Water competes for every hydrogen bond on a protein's surface, so a binder that covers a polar group has to offer it a new partner. That is the problem at this site on the fructose subfamily IIA component of the Enterobacteriaceae PTS system, where polar side chains and a glycine-rich loop lie among leucines and prolines.

The target: MTQLVLLSHGDIAVAIRDAAFDILGPRNNVHALALRVGDSPQSLALTLHTLLSPSADEPAVLMCDIAGGTPANVALKYGLQHPQTTVFAGLNLSMVLACMQDNSSYLSATDLLQAAHDGIIDISAKARNLTNRGQA

The starting design, an 84-residue minibinder: MFFRRRRRPFSPEFERLLAEARAALARPAGDPEAQAEMRRLIREAREVAPDDFFDLGVEDEEDLYDEDGRMDFEFLRARIDMLD

The predicted pose of the binder on its target:
């Protein structure tokens, strides 16, 4: 089973996982790791490696808060050593929901990126444009 | 992702340091001279081009190193390639 791991500074990943669980129900293959004040990259790396070691031969998806932050750097180093691991930065709830709804675990990196970007919408402008264009 | 969409040019000093870094990173990670060169280049980049160095995405000094305390050449190559 493909493992999904969210990694962030502080509670961002935990909060997004909890929100996704509230919407779609809990999943045993969806995890959240927080880098807290006083943690090191090495301690986070050990936690990530320990979490994924039972499924090391299976695909994994790592979603991090921001590129270049320590959570993303730790995840990238893991991904460079594990060819079936894909690493994203720019974690949002939309991409987590899309990943959780695809039980088959074959959603391509391109498809997942598209789902993440599709969730970023200026909804006030979109709603206003529909109303205005319908009246023009 | 975020770094890939930047449009401002890097300083000439940082561009030279990147070229030297690529050359050092082409050598084996176990080469002590390549390791020493990479440590020097990182130190110099922070001094002469700190804003450009920020875009490299090294939040914690320990991000630069592997478990054995050597500079992580595979990681550094990946970070530098993302600047393009």
């Amino acid at each position: 089973m493909t493992q999904l791991v969210l990694l962030s500074h502080g509670d961002i990943a935990v909060a997004i996982r909890d929100a996704a669980f509230d919407i779609l129900g809990p999943r045993n293959n969806v995890h959240a790791l927080a880098l807290r004040v006083g943690d090191s990259p090495q301690s986070l790396a050990l936690t990530l490696h320990t979490l994924l070691s039972p499924s090391a031969d299976e695909p994994a998806v790592l979603m991090c808060d921001i590129a270049g932050g320590t959570p993303a750097n730790v995840a990238l180093k893991y991904g460079l050593q594990h060819p079936q691991t894909t690493v994203f930065a720019g974690l949002n709830l939309s991409m987590v929901l899309a990943c959780m709804q695809d039980n088959s675990s074959y959603l391509s990196a391109t498809d997942l990126l598209q789902a993440a970007h599709d969730g970023i919408i200026d909804i006030s402008a979109k709603a206003r444009n529909l109303t205005n264009r319908g009246q023009a | 992702m975020f770094f890939r969409r930047r449009r401002r040019p890097f300083s000439p000093e940082f561009e030279r340091l990147l070229a030297e870094a690529r050359a050092a990173l082409a050598r084996p990670a176990g080469d002590p001279e390549a390791q020493a060169e990479m440590r020097r280049l990182i130190r110099e980049a922070r001094e002469v081009a700190p804003d450009d160095f920020f875009d490299l995405g090294v939040e914690d000094e320990e991000d630069l190193y592997d478990e054995d305390g050597r500079m992580d050449f595979e990681f550094l190559r990946a970070r530098i390639d993302m600047l393009d």

All structures and outcomes here are computed predictions of the interface, not measurements. Each mutant is compared with the template, the best design so far.

## Tyrosine at 63

Does the binder bind the target better with D63Y? Prediction: no, far worse.

The binder's Asp63 hydrogen-bonds to the target's Thr70 and Asn73, and through its backbone to Lys77. The mutant has no reliable pose. An aromatic ring probably fits poorly in this polar spot.

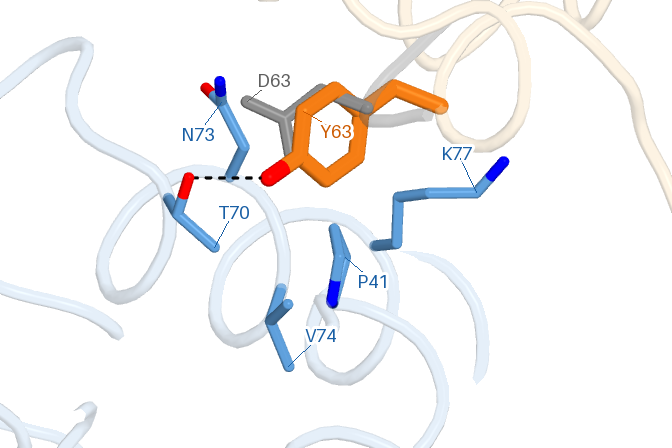
D63Y near the target's Thr70, Asn73 and Lys77, with the old side chain gray, the new one orange and target residues blue. Here and below, any dashes link polar atoms that lie close in one sampled model; only those that persist from model to model count as bonds in the text.

## Three loop carboxylates

Is the E59I, D63Q, D72K mutant predicted to bind more strongly? Prediction: no, it appears to bind much more weakly.

The binder's Glu59 hydrogen-bonds to the target's His9 and Thr70, which isoleucine's side chain cannot do. Asp63 also loses its charge, and position 72 turns positive beside the target's Lys77. No dependable pose emerges, and the blame cannot be divided.

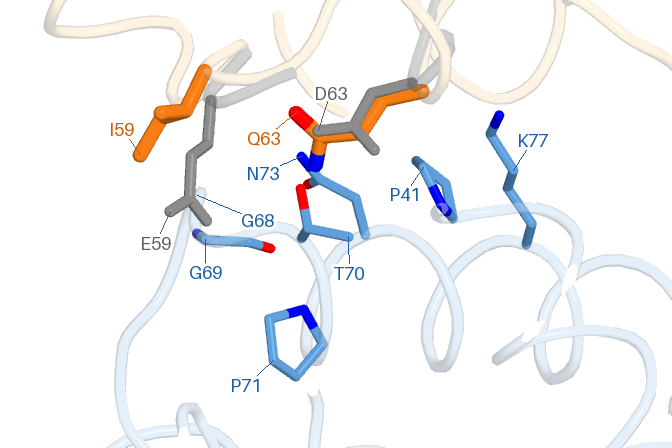
E59I and D63Q laid onto the template's pose, near the target's Gly69, Thr70 and Asn73.

## Positions 59, 62 and 65

Do E59I, E62F and Y65H make a better binder than the template? Prediction: no, a far poorer one.

In the template, Glu62 rests against the target's Pro41 and Gln42, and Tyr65 bonds through its backbone to Lys77. This mutant cannot be placed confidently either. Sharing E59I with the previous one makes that substitution a suspect, without isolating it.

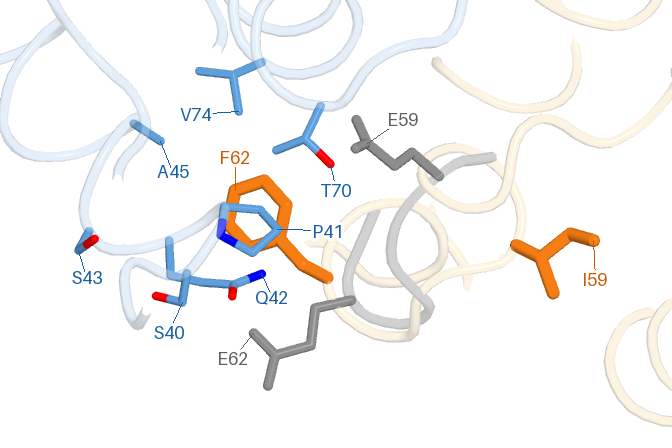
E62F and E59I laid onto the template's pose, near the target's Pro41, Gln42 and Thr70.

## Valine at 74

Does E74V improve binding? Prediction: no, it stays about the same.

Glu74, on the binder's fourth helix, leans on the target's Leu80, and valine does likewise. That contact apparently needs no charge.

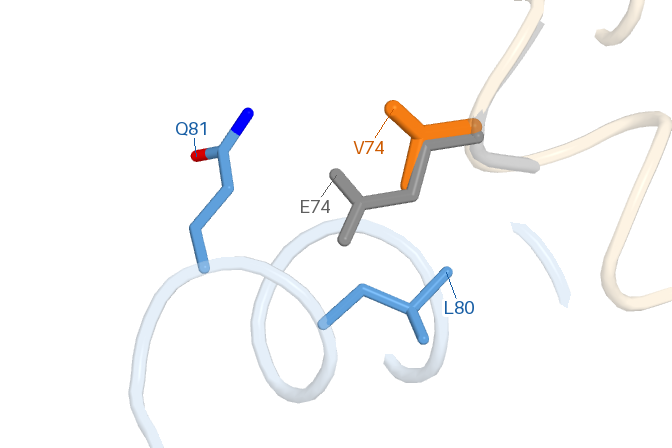
E74V beside the target's Leu80 and Gln81.

## Positions 59, 60 and 78

Is the E59Y, D60S, A78V mutant expected to bind more strongly? Prediction: no, it appears to bind more weakly.

The binder's Tyr59 lies against the target's Ile66, Gly68 and Gly69 and forms a backbone bond with Gly68, but the bonds to His9 and Thr70 disappear. Ser60 gives up the target's Pro41, while Val78 reaches Leu76 as the binder's Met82 leaves it. The new packing seems not to repay the losses.

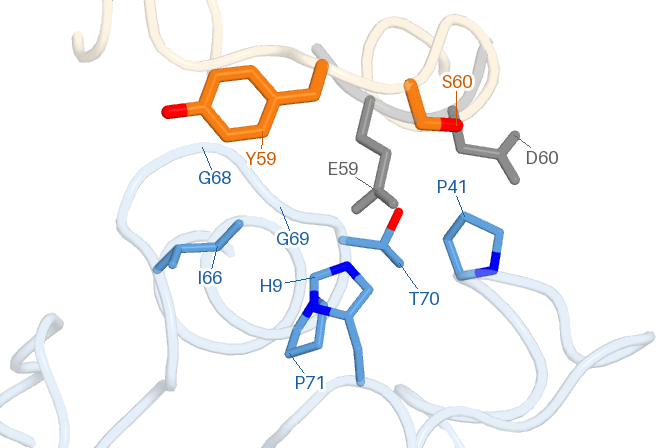
E59Y and D60S near the target's His9, Pro41, Gly68 and Thr70.

## Alanine at 74

Is the E74A mutant a better binder than the template? Prediction: no, they are on par.

Alanine only grazes the target's Leu80, where glutamate packed against it. That contact probably contributes little.

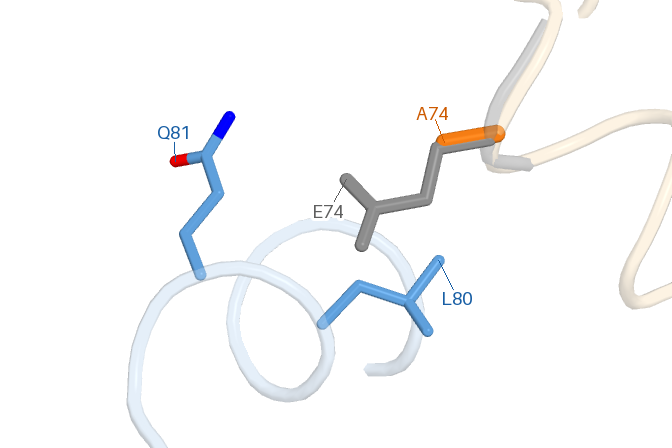
E74A beside the target's Leu80 and Gln81.

## Phenylalanine at 67

Does the binder do better with E67F? Prediction: yes, it binds better.

Glu67, in the binder's loop, has no lasting contact with the target. Phenylalanine reaches the target's Ala45 and His49, plausibly burying nonpolar surface that glutamate left open, although the binder's Ala78 slips off Leu80. This mutant becomes the template.

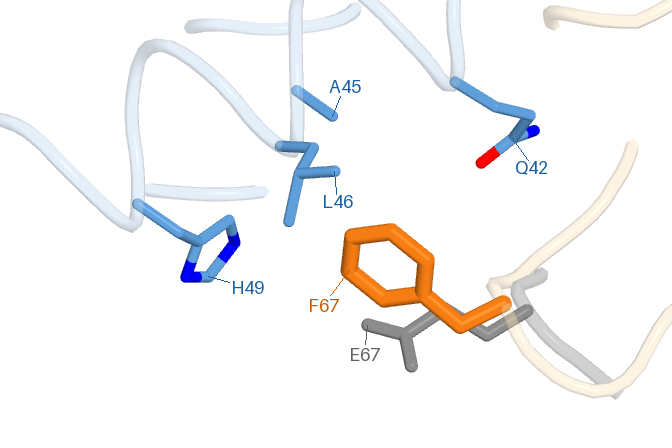
E67F with the target's Gln42, Ala45, Leu46 and His49.

## Valine at 72

Is D72V predicted to strengthen binding? Prediction: no, binding appears much weaker.

The binder's Asp72 only brushes the target's Lys77, yet with valine there is no trustworthy pose. So light a contact does not explain this. Aspartate may offer useful charge attraction or help shape the loop.

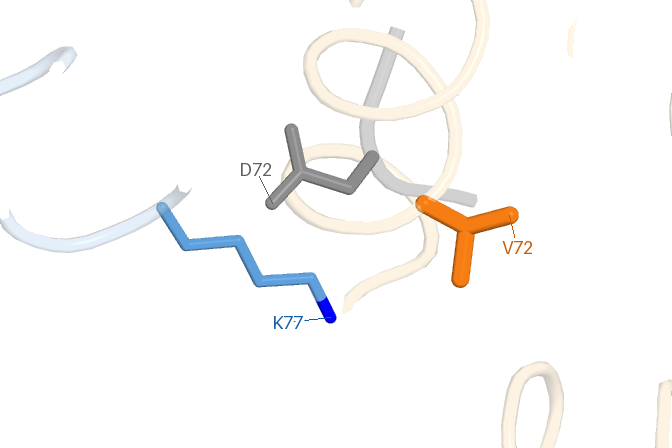
D72V laid onto the template's pose, near the target's Lys77.

## Serine at 59

Does E59S give a better binder than the template? Prediction: no, a far poorer one.

Serine keeps hydrogen bonds to the target's Thr70, including its backbone, but loses His9 and Gly69. Bonding to Thr70 alone seems insufficient, and glutamate's reach and charge are the likely difference.

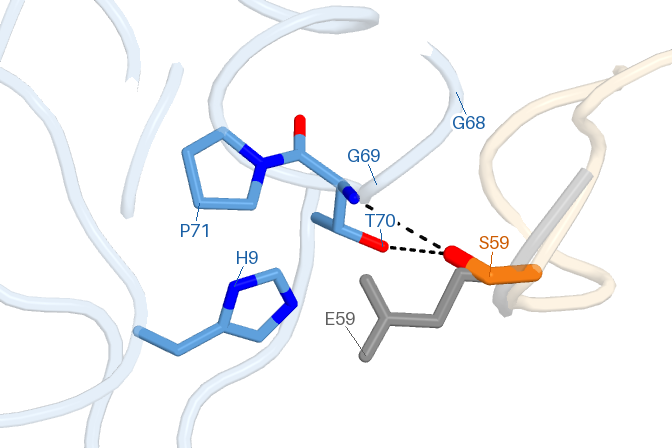
E59S near the target's His9, Gly69 and Thr70.

## Positions 2, 63 and 67

Does binding improve with F2P, D63Q and F67A? Prediction: no, it is about the same.

The binder's Pro2 loses the target's Ala67, and the alanine at binder position 67 loses Ala45 and His49. Gln63 drops Asn73 but reaches Pro41 and bonds to the backbone of Thr70, while the binder's Asp72 gains a salt bridge to Lys77. Gains may offset losses, and position 63 can evidently take a neutral amide in this setting.

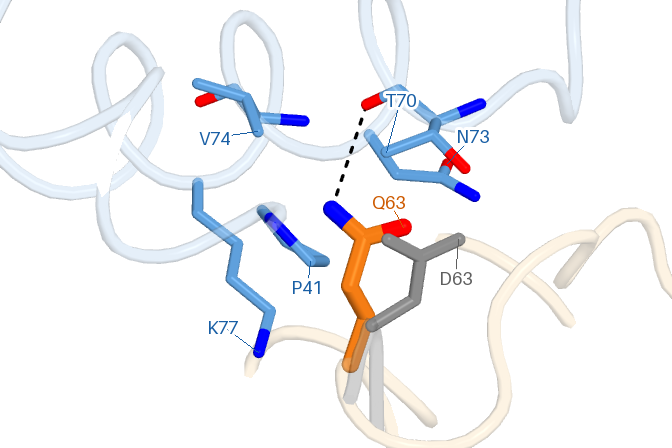
D63Q near the target's Pro41, Thr70, Asn73 and Lys77.

## Aspartate at 64

Is the L64D mutant expected to bind more strongly? Prediction: no, it appears to bind much more weakly.

The binder's Leu64 scarcely meets the target's Lys77, so contacts do not explain why the mutant lacks a convincing pose. Leucine may support the loop, or another negative charge may disturb this already acidic stretch.

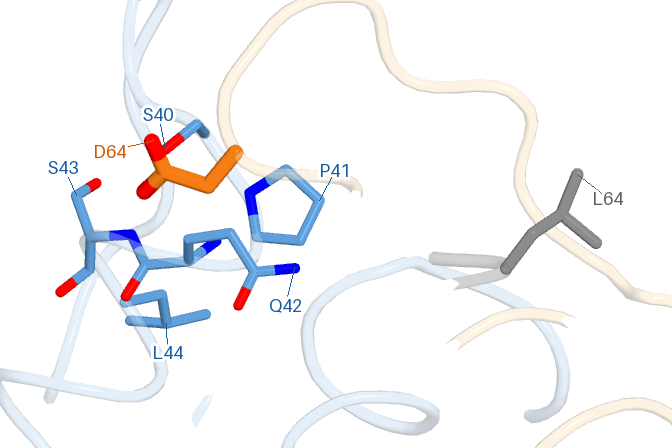
L64D laid onto the template's pose, near the target's Pro41, Gln42 and Leu44.

## Glutamate at 63

Does D63E make a better binder than the template? Prediction: yes, it is the better binder.

Glutamate keeps aspartate's bonds to the target's Thr70, Asn73 and Lys77, and adds packing against Pro41. The binder's Asp72 also forms a salt bridge with Lys77, and Phe67 meets Gln42. The extra methylene seems to add reach without sacrificing polar partners. This mutant is the new template.

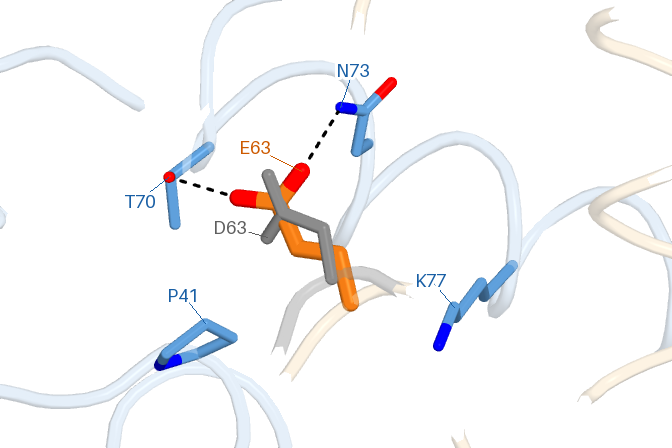
D63E with the target's Pro41, Thr70, Asn73 and Lys77.

## Positions 46, 58 and 65

Does the binder bind better with R46E, V58I and Y65F? Prediction: yes, better.

The substituted residues change little directly. Position 46, on the binder's second helix, still has no stable target contact, Ile58 only skims the target's Asn73, and Phe65 keeps the backbone bond to Lys77.

Elsewhere, the binder's Gly57 gains a backbone bond with Gly69, and Arg79 bonds to Asn73 and the backbone of the target's Ala67, while Phe67 leaves Gln42 and Met82 leaves Leu76. The binder may be settling differently, but no single substitution can be credited. All three enter the template.

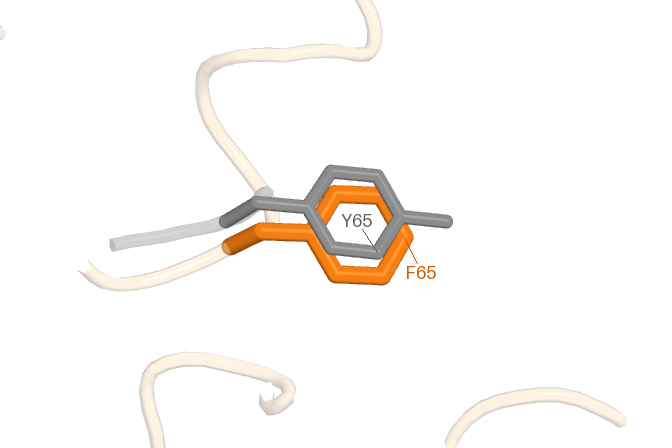
Y65F, with no target residue close enough to be drawn.

## Tryptophan at 59

Is E59W predicted to tighten binding? Prediction: no, binding appears much weaker.

The mutant has no credible pose. Tryptophan cannot accept hydrogen bonds from the target's His9 and Thr70 as glutamate can. Small, branched and aromatic replacements have all appeared in poorer mutants, suggesting that the carboxylate matters more than size alone.

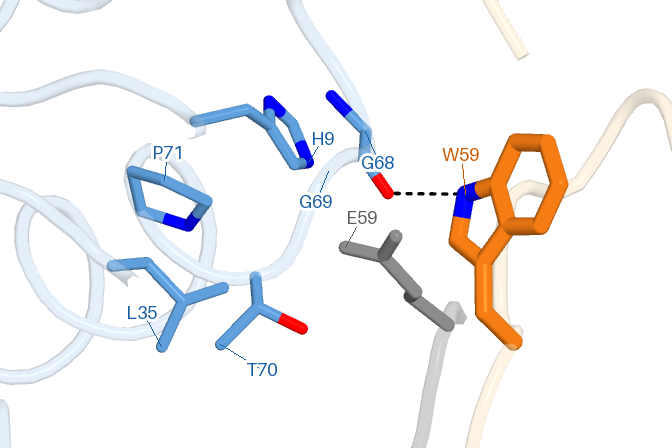
E59W near the target's His9, Leu35, Gly69 and Thr70.

## Lysine at 77

Is the R77K mutant a better binder than the template? Prediction: no, they are on par.

Neither arginine nor lysine at this position on the binder's fourth helix holds a contact with the target. The charge is preserved too, so little change is unsurprising.

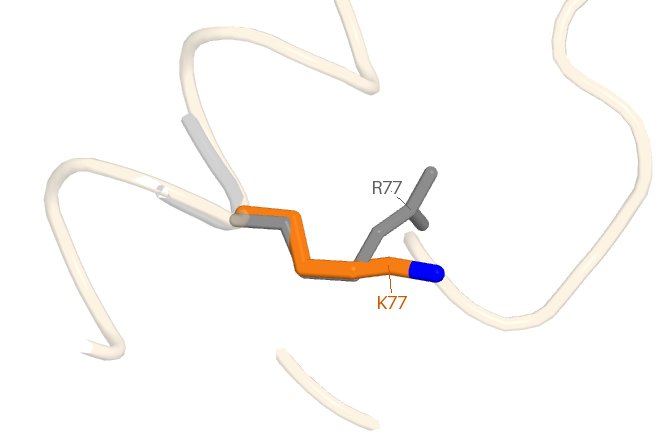
R77K, with no target residue near enough to be shown.

## Histidine at 79

Does R79H improve binding? Prediction: no, it is far worse.

The binder's Arg79 bonds to the target's Asn73 and the backbone of Ala67, whereas histidine hardly reaches Asn73. The backbone bond between the binder's Gly57 and the target's Gly69 also goes. Arginine's length and multiple hydrogen-bond donors probably let it span both partners.

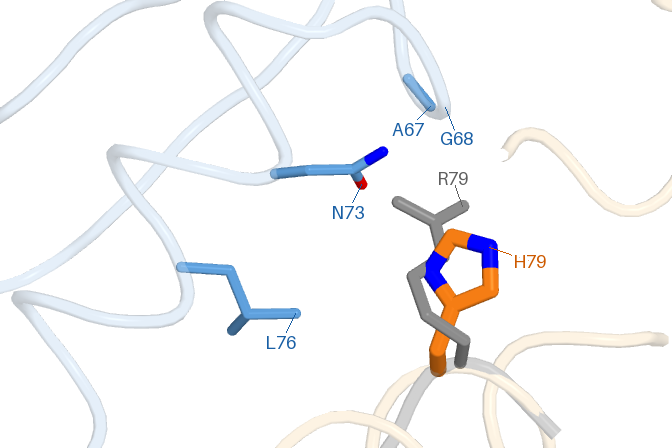
R79H near the target's Ala67, Gly68 and Asn73.

## Aspartate at 63

Is the E63D mutant expected to bind more strongly? Prediction: no, it appears to bind more weakly.

Aspartate still bonds to the target's Thr70 and Asn73 but loses Pro41. The binder's Asp72 loses its salt bridge and Gly57 its bond to Gly69, and renewed packing by Phe67, Ala78 and Met82 apparently cannot compensate. The longer side chain is thus favored in two different templates.

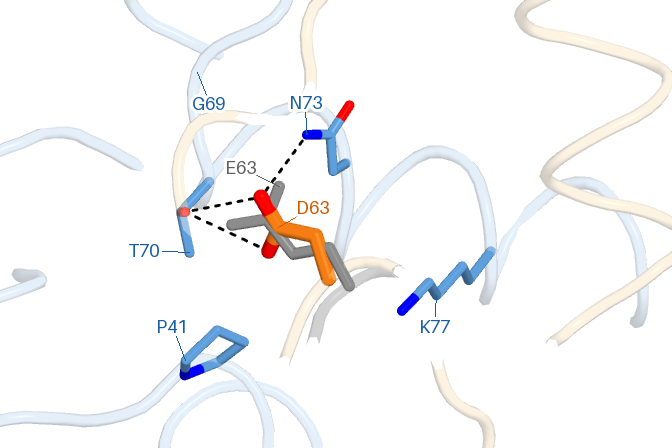
E63D with the target's Pro41, Thr70, Asn73 and Lys77.

## Aspartate at 74

Does E74D give a better binder than the template? Prediction: no, the two are on par.

Here the binder's Glu74 packs against the target's Leu80 and bonds to Gln81. Aspartate loses the bond and most of the packing at no clear cost, in keeping with valine and alanine.

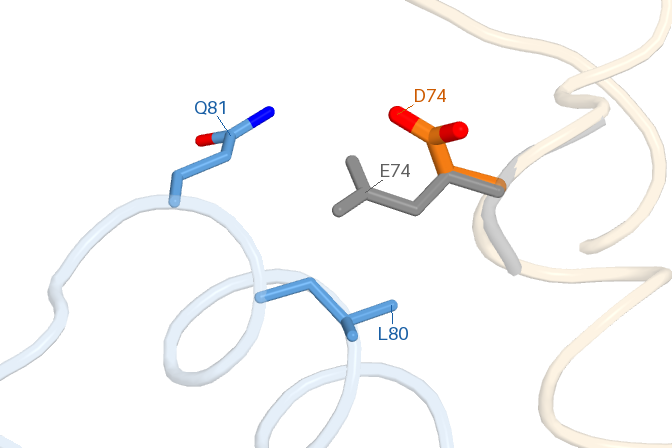
E74D beside the target's Leu80 and Gln81.

## What the target wants

The best design carries R46E, V58I, D63E, Y65F and E67F. It has a confidently modelled interface and is predicted to bind far better than the starting design.

Its sequence: MFFRRRRRPFSPEFERLLAEARAALARPAGDPEAQAEMRRLIREAEEVAPDDFFDLGIEDEEELFDFDGRMDFEFLRARIDMLD

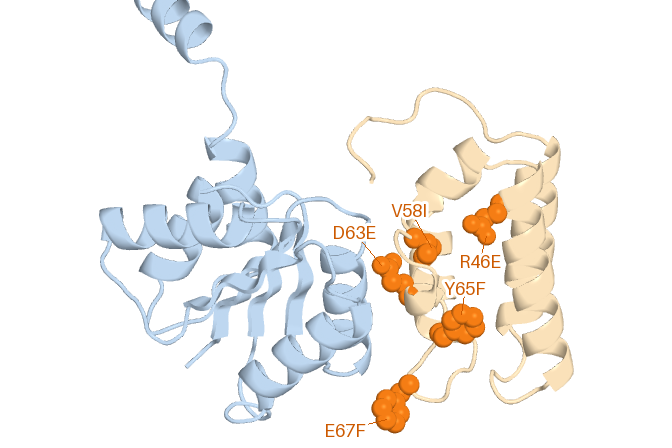
The whole final complex, with the target pale blue, the binder pale orange and side chains that differ from the start as orange spheres.

The predictions favor long, polar side chains at the center of this interface. On the binder, that means glutamate at 59 for the target's His9 and Thr70, glutamate at 63 for Pro41, Thr70 and Asn73, and arginine at 79 for Asn73 and the backbone of Ala67. Aspartate at 72 pairs with the target's Lys77.

Around these, the binder's Gly57 and Phe65 supply backbone bonds, Asp60 and Glu62 cover Pro41, and Phe75 packs against Asn73, Leu76 and Lys77. Phenylalanine at binder position 67 helps when introduced, although it is not among the final steady contacts. Position 74 tolerates every replacement tried, and binder position 77 accepts lysine.

The predictions argue against replacing Glu59, putting tyrosine at 63, shortening Arg79 to histidine, or swapping Asp72 for valine. They also disfavor aspartate in place of Leu64, a reminder that a residue can matter even when it hardly meets the target.